# Interface review of an antibody Fv against a helix-turn-helix regulator

The starting design was an antibody Fv seated on a loop and the adjoining helix of a helix-turn-helix transcriptional regulator from Alphaproteobacteria. All structures and binding outcomes here were computed, not measured.

Target: MSLLASQCRAARALLAWSQDDLVGASKVTKSTIANFEAGKRNPYERTLDDLRAAFEAAGVEFIGAGTASPEGGAGVRLKGGA

Starting design: VH: DVQLQESGPSLVKPSQTLSLTCSVTGDPDIADAWSWIRKFPGNRLEYMGYVYSDGDAEYNPSLKSRISITRDTSKNQYYLDLNSVTTEDTATYYCANLGKGYWGQGTLVTVSA VL: DIVLTQSPATLSVTPGNSVSLSCRASQSIGSYLHWYQQKSHESPRLLIKAASTLMSGIPSRFSGSGSGTDFTLSINSVETEDFGMYFCQQSYDPPFTFGGGTKLEIK

A model of the two together, with the target as the first chain:
Amino acid sequence: MSLLASQCRAARALLAWSQDDLVGASKVTKSTIANFEAGKRNPYERTLDDLRAAFEAAGVEFIGAGTASPEGGAGVRLKGGA
Amino acid sequence: DVQLQESGPSLVKPSQTLSLTCSVTGDPDIADAWSWIRKFPGNRLEYMGYVYSDGDAEYNPSLKSRISITRDTSKNQYYLDLNSVTTEDTATYYCANLGKGYWGQGTLVTVSA
Amino acid sequence: DIVLTQSPATLSVTPGNSVSLSCRASQSIGSYLHWYQQKSHESPRLLIKAASTLMSGIPSRFSGSGSGTDFTLSINSVETEDFGMYFCQQSYDPPFTFGGGTKLEIK
């Protein structure tokens, strides 16, 4: 399941992480993270999976578009799956 | 409806630089990486490297002393330069977007004296 | 470099029969393995991505399975249009690499 740039920014916000914190947790370079979040690059699937795994290890749950999350902490999501 | 098309010379002399252009049409995602791959006689495929629209590139270490992949984002064109070619560089060259599965039709380049 | 070994090198089949093509990686690559078809005088066509995801427009007789080091492309009821070369490609670690190919030919 691909990680979106907006999900990456939101997950960092949930954890109060800087991009540098994500570098430390994921071993993905800051240049890659910054350009991905800015919409300038679509990294390869493994890179996205590494970022996602770092967030999941820190306790973040990702919700697929159009799916429910019946349990969990407080959060926000866009209507209509975008 | 993204299409890729390679262009450039079909014959290059040893020690020269092989220069190819990949033209991309049909509304490509400018954030994607664009790659060059070649197929040798005998059906062996070799990944050569990629470039992003911001100019960041990464090369197969086997080629890194001789290869340059660049772009002109205003034209949606991506360029391969391979220096100091030998007959071992004879191959069909493809540009591709590997993440999306888009490939050009390929261009045969023969390196011969 | 991650080496992908495809077997058999050549597979002769009568249309209507089913076949399986093998790709083995020299180290674990998770599910970052992709399958391509290449017919004579054509560019490669992506059939299966991420080991098992069938690409849009590819007939359902094609399927992929496996993870880690051992991967299989299966074709149920081979049709005459399926003859050609098949390559696997890994996207786990640069440089990305391709297998040596399996030629699928009419028996």

Numbering is sequential along each chain. Binder positions are labelled VH or VL, and their contact partners all belong to the target.

VH covered the target loop: VH D54 and D56 formed salt bridges with R41, while VH D29, A31, D32 and Y52 hydrogen-bonded to N42. VH Y50 and VL F96 lay against Y44. Along the helix, VL K49 paired with E45, VL Y92 and D93 held R46, and VL Y32 hydrogen-bonded to D49.

## Round 1: VH D32T, Y50V, D54N; VL D93E

VH took D to T at position 32, Y to V at 50 and D to N at 54, and VL took D to E at 93. The originals contacted N42, Y44, R41 and R46, respectively. The predicted result was a large binding loss against the starting baseline. No reliable pose emerged, though removing a charge beside R41 may have contributed.

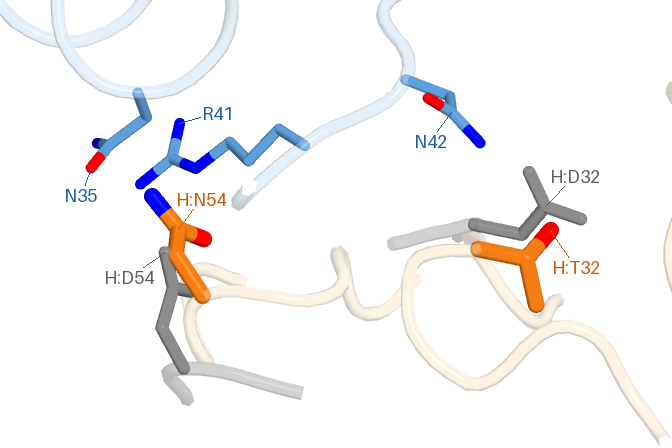
VH D54N and D32T overlaid on the baseline pose near target N35, R41 and N42, with old side chains gray, new ones orange and target residues blue. Throughout, dashed lines are the polar contacts of just the one model drawn; the description keeps to bonds found in a majority of the models.

## Round 2: VH G99Q

The lone swap was G to Q at VH position 99, which had made no lasting target contact. It favored predicted binding and became the baseline. The glutamine hydrogen-bonded to the backbone of N42 and P43 and rested against Y44. VH A31 and Y52 also gained packing with N42, and VH A33 with Y44. The long side chain probably carried its amide to backbone groups that glycine could not reach.

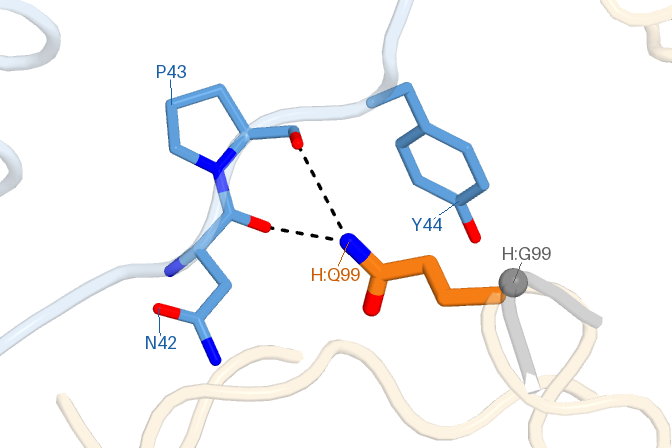
VH G99Q with target N42, P43 and Y44.

## Round 3: VH A31Y, D54Y, Q99M; VL F96I

VH received A to Y at position 31, D to Y at 54 and Q to M at 99, alongside F to I at VL 96. The old residues covered the loop from R41 to Y44. The modelled hold was far looser than the baseline's. Placement was uncertain, but tyrosine could not replace the R41 salt bridge, nor methionine the amide's hydrogen bonds, which plausibly mattered.

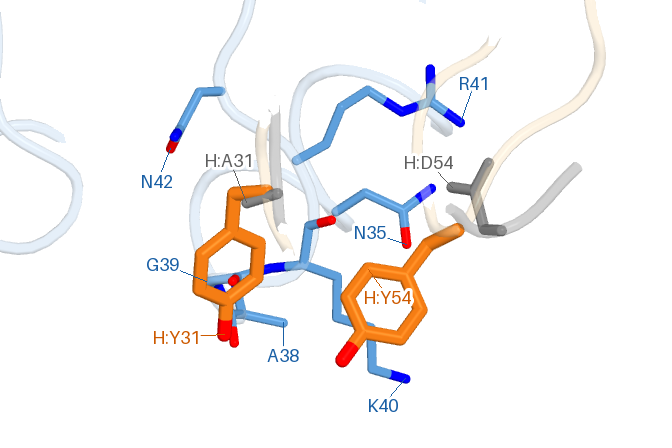
VH A31Y and D54Y overlaid on the baseline pose near target N35 and A38 through N42.

## Round 4: VH Y50L, Y52W, D54G; VL Y32R

The VH swaps were Y to L at position 50, Y to W at 52 and D to G at 54, at sites contacting R41, N42 and Y44. Y to R at VL 32 replaced a ring touching E45, R46 and D49. The prediction was a large loss of affinity.

VL R32 formed salt bridges with E45 and D49, and VH W52 and E58 reached Y44. However, VH L50 only grazed Y44, VH G54 left R41, and VH Q99 lost its bond to P43. A weaker grip on the loop apparently outweighed the additions.

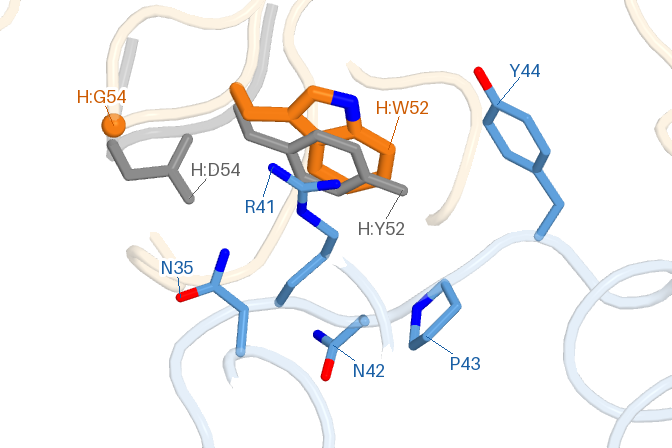
VH Y52W and D54G with target N35 and R41 through Y44.

## Round 5: VH D29T, Y50V; VL Y32W, S91E

In VH, D to T at position 29 and Y to V at 50 altered partners of N42 and Y44. In VL, Y to W at 32 altered the D49 partner, and S to E at 91 a residue that grazed R46. The combination appeared to impair modelled binding severely. No dependable pose explained why, though less packing around Y44 was one possibility.

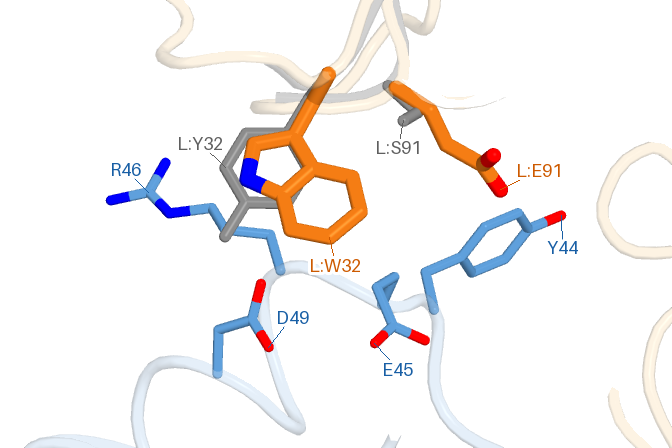
VL Y32W and S91E overlaid on the baseline pose near target Y44, E45, R46 and D49.

## Round 6: VH S35T, Y52K, D54P, Q99S

VH took S to T at position 35, Y to K at 52, D to P at 54 and Q to S at 99. The first had brushed Y44, and the others held R41 through Y44. The variant was expected to bind far less avidly than the baseline. Its contacts were unresolved, but adding lysine while removing an acid could have repelled R41.

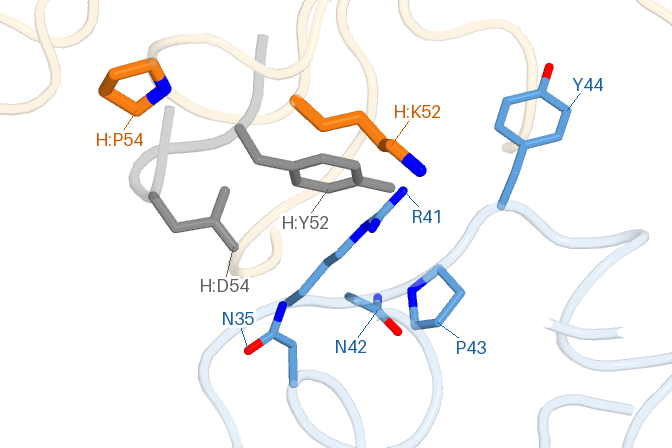
VH Y52K and D54P with target N35 and R41 through Y44.

## Round 7: VH D32H, D56Q, Q99N; VL F96M

This round combined D to H at VH position 32, D to Q at VH 56, Q to N at VH 99 and F to M at VL 96. These sites had engaged N42, R41, the loop backbone and Y44, respectively. Computed binding fell far below the baseline. The pose was unclear, though asparagine may have been too short to reach the backbone.

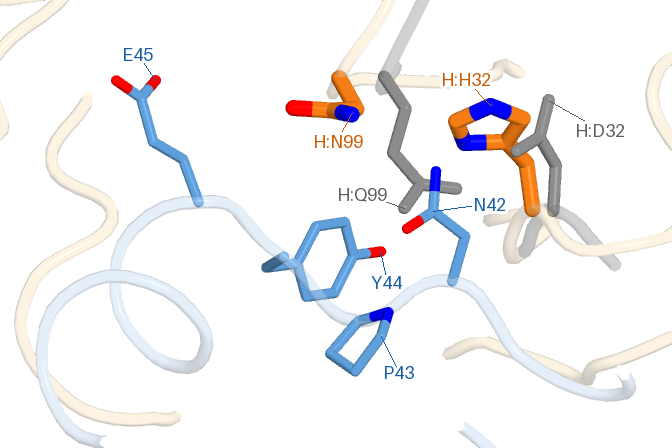
VH Q99N and D32H with target N42 through E45.

## Round 8: VH Q99G; VL S31T, Y92D, D93S

Q to G at VH position 99, the loop backbone's partner, accompanied three VL swaps: S to T at 31, which lacked stable contacts, and Y to D at 92 and D to S at 93, both on R46. Together they disfavored predicted binding. VL D92 took over the R46 salt bridge, while the other new residues made no lasting contact. Relocating the charge probably could not offset the lost glutamine contacts and tyrosine packing.

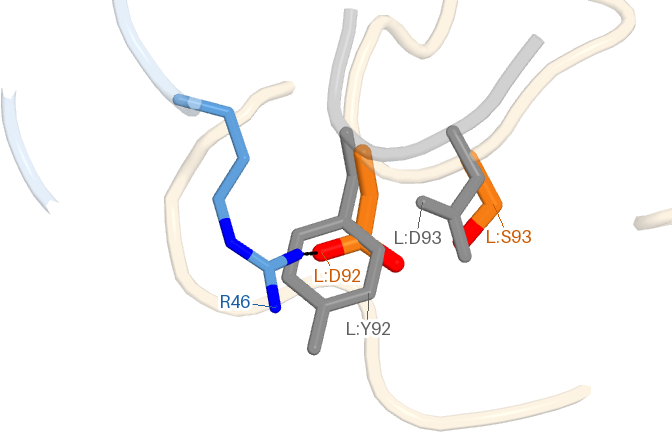
VL Y92D and D93S with target R46.

## Round 9: VH D32T, Y50I, Q99W; VL Y32N

VH received D to T at position 32, Y to I at 50 and Q to W at 99, among the partners of N42 through Y44. VL received Y to N at 32, which had bonded to D49. The binder was predicted to hold on much more loosely. No trustworthy pose resulted, but tryptophan may have crowded the space where glutamine fitted.

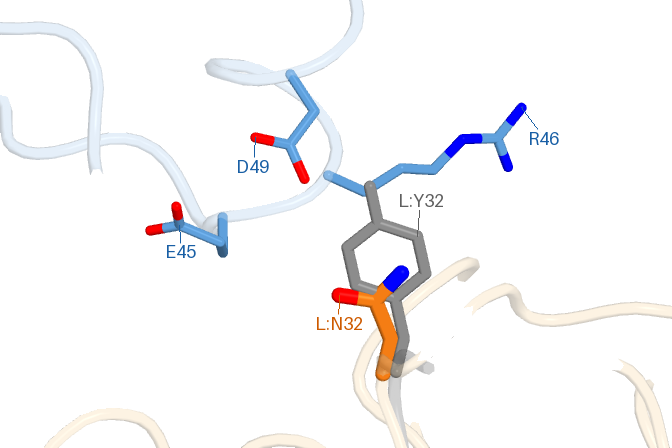
VL Y32N overlaid on the baseline pose near target E45, R46 and D49.

## Round 10: VH Y50W, L98M; VL Y32D, D93W

In VH, Y to W at position 50 and L to M at 98 changed a firm and a marginal Y44 contact. In VL, Y to D at 32 and D to W at 93 changed partners of E45, R46 and D49. Predicted affinity dropped sharply. The geometry remained doubtful, although an acid near E45 and D49 would likely have been repelled.

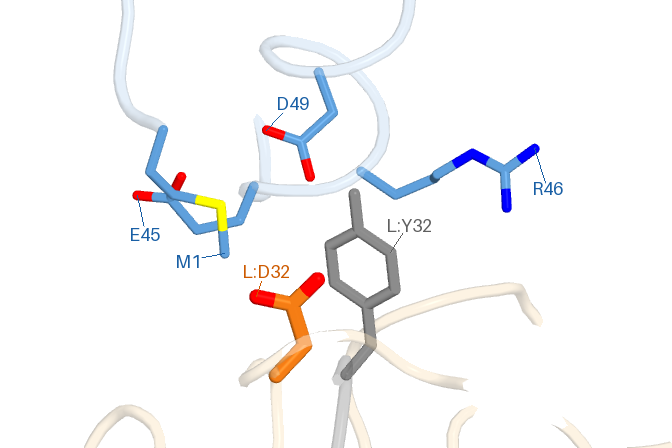
VL Y32D with target M1, E45, R46 and D49.

## Round 11: VH D29F, D32F, S35I; VL Y32M

D to F at VH positions 29 and 32 replaced partners of N42. With them came S to I at VH 35, at the edge of Y44, and Y to M at VL 32, on the helix. These swaps appeared to weaken computed binding greatly. The binder could not be placed reliably, but losing polar partners for N42 and D49 was a plausible cause.

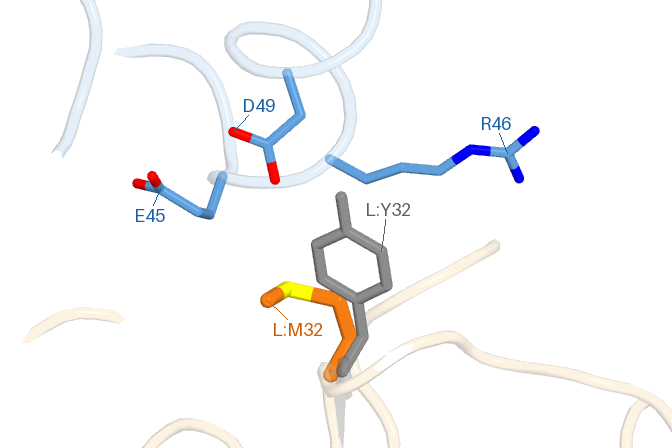
VL Y32M overlaid on the baseline pose near target E45, R46 and D49.

## Round 12: VH A31I, D32N, Q99G; VL Y92D

VH took A to I at position 31, D to N at 32 and Q to G at 99, all previously bonded to N42. VL took Y to D at 92, which had held R46. Much less avid binding was predicted, with no clear pose. Round 8 shared the last two swaps and lost less, so the other changes around N42 may have added to the cost.

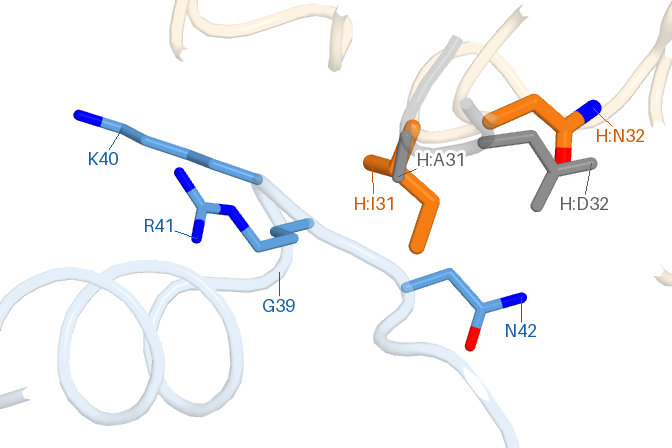
VH A31I and D32N with target G39 through N42.

## Round 13: VH Y52F, S53G; VL S91E, F96Y

In VH, Y to F at position 52 changed a ring that touched R41 and bonded to the N42 backbone, and S to G at 53 a residue skimming K40. In VL, S to E at 91 and F to Y at 96 changed a faint R46 contact and a Y44 partner. The result was a predicted binding gain, and all four swaps entered the baseline.

VH F52 gave up the hydrogen bond but lay against R41, P43 and Y44. VL E91 and Y96 both met Y44, while VH G53 made no stable contact. VH A31 gained packing with K40 and VH D54 with R41, though VL Y32 left E45. Closer enclosure of the loop was the likely benefit, but no single swap could be credited.

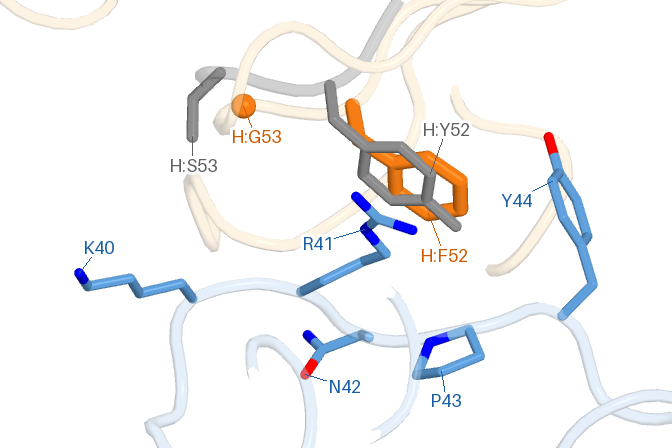
VH Y52F and S53G with target K40 through Y44.

## Round 14: VH D32L, D54S, D56T, Q99S

The VH swaps were D to L at position 32, D to S at 54, D to T at 56 and Q to S at 99. The first and last had bonded to N42 and the middle pair to R41, with VH D54 also reaching N35. The set strongly disfavored modelled binding. No credible pose was found, perhaps because R41 had lost both acidic partners.

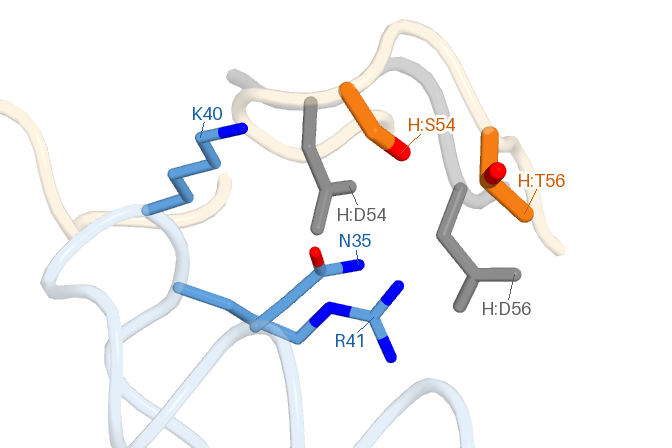
VH D54S and D56T overlaid on the baseline pose near target N35, K40 and R41.

## Round 15: VH D29R, A31I, Q99G; VL Y96F

VH received D to R at position 29, A to I at 31 and Q to G at 99, all N42 partners. VL received Y to F at 96, against Y44. The predicted grip was far looser than the baseline's. VH I31 and VL F96 preserved their sites' contacts, but VH R29 scarcely reached N42 and VH G99 had no steady partner. Lost hydrogen bonds to the loop seemed the likeliest explanation.

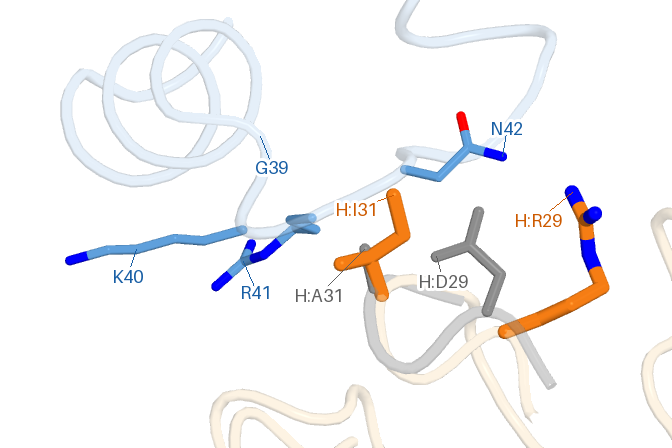
VH A31I and D29R with target G39 through N42.

## Round 16: VL Y92H

Y to H at VL position 92 replaced a residue holding R46 through packing and a backbone hydrogen bond. Predicted affinity was essentially unchanged, and the baseline stayed. Histidine kept both interactions and added a hydrogen bond to R46, whose value may have been offset by the cost of shedding water.

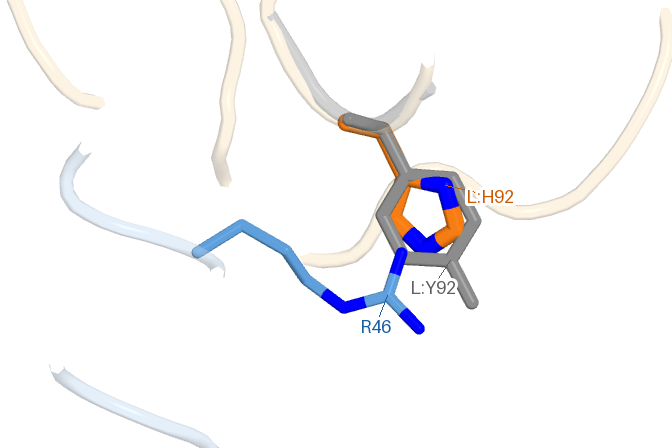
VL Y92H with target R46.

## Round 17: VH I30T

I to T at VH position 30 changed a residue without persistent target contact. It appeared to have little or no effect on computed binding and was not kept. Threonine also stayed off the target, which probably explained the tolerance.

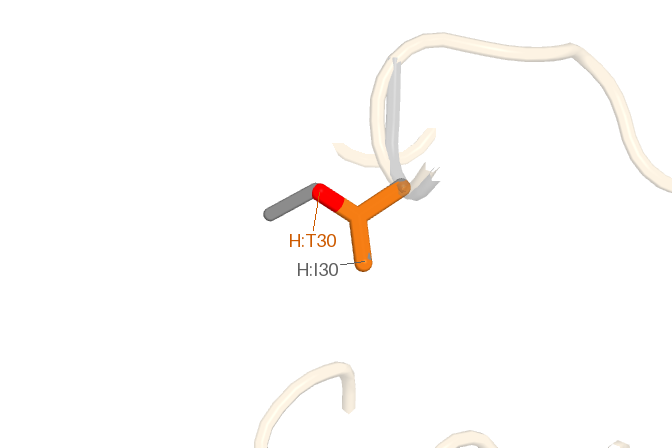
VH I30T, with no target residue close enough to draw.

## The final design and what the predictions favored

The best design came from round 13 and was predicted to bind far better than the start, with moderate confidence in its interface. It carried VH F52, G53 and Q99 and VL E91 and Y96.

Final design: VH: DVQLQESGPSLVKPSQTLSLTCSVTGDPDIADAWSWIRKFPGNRLEYMGYVFGDGDAEYNPSLKSRISITRDTSKNQYYLDLNSVTTEDTATYYCANLQKGYWGQGTLVTVSA VL: DIVLTQSPATLSVTPGNSVSLSCRASQSIGSYLHWYQQKSHESPRLLIKAASTLMSGIPSRFSGSGSGTDFTLSINSVETEDFGMYFCQQEYDPPYTFGGGTKLEIK

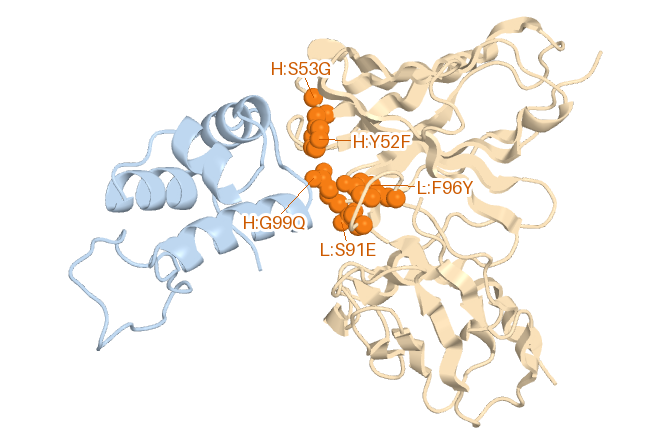
The final complex, with the target pale blue, the binder pale orange and side chains that differ from the start as orange spheres.

The predictions favored a close fit around the target loop from R41 to Y44. The clearest evidence supported glutamine at VH 99, bonding to that loop's backbone. The preferred interface also offered acids at VH 54 and 56 to R41, and aspartates at VH 29 and 32 plus the VH 31 backbone to N42. Aromatic rings at VH 50, VH 52 and VL 96 surrounded Y44, joined by VL E91. On the helix, R46 met an acid at VL 93 and either tyrosine or histidine at VL 92, while D49 met tyrosine at VL 32.

The predictions argued against stripping acids from around R41, removing polar partners of N42, or trading the rings around Y44 for aliphatic side chains. Every predicted loss involved several swaps, so these cautions applied to combinations and did not prove any one residue indispensable.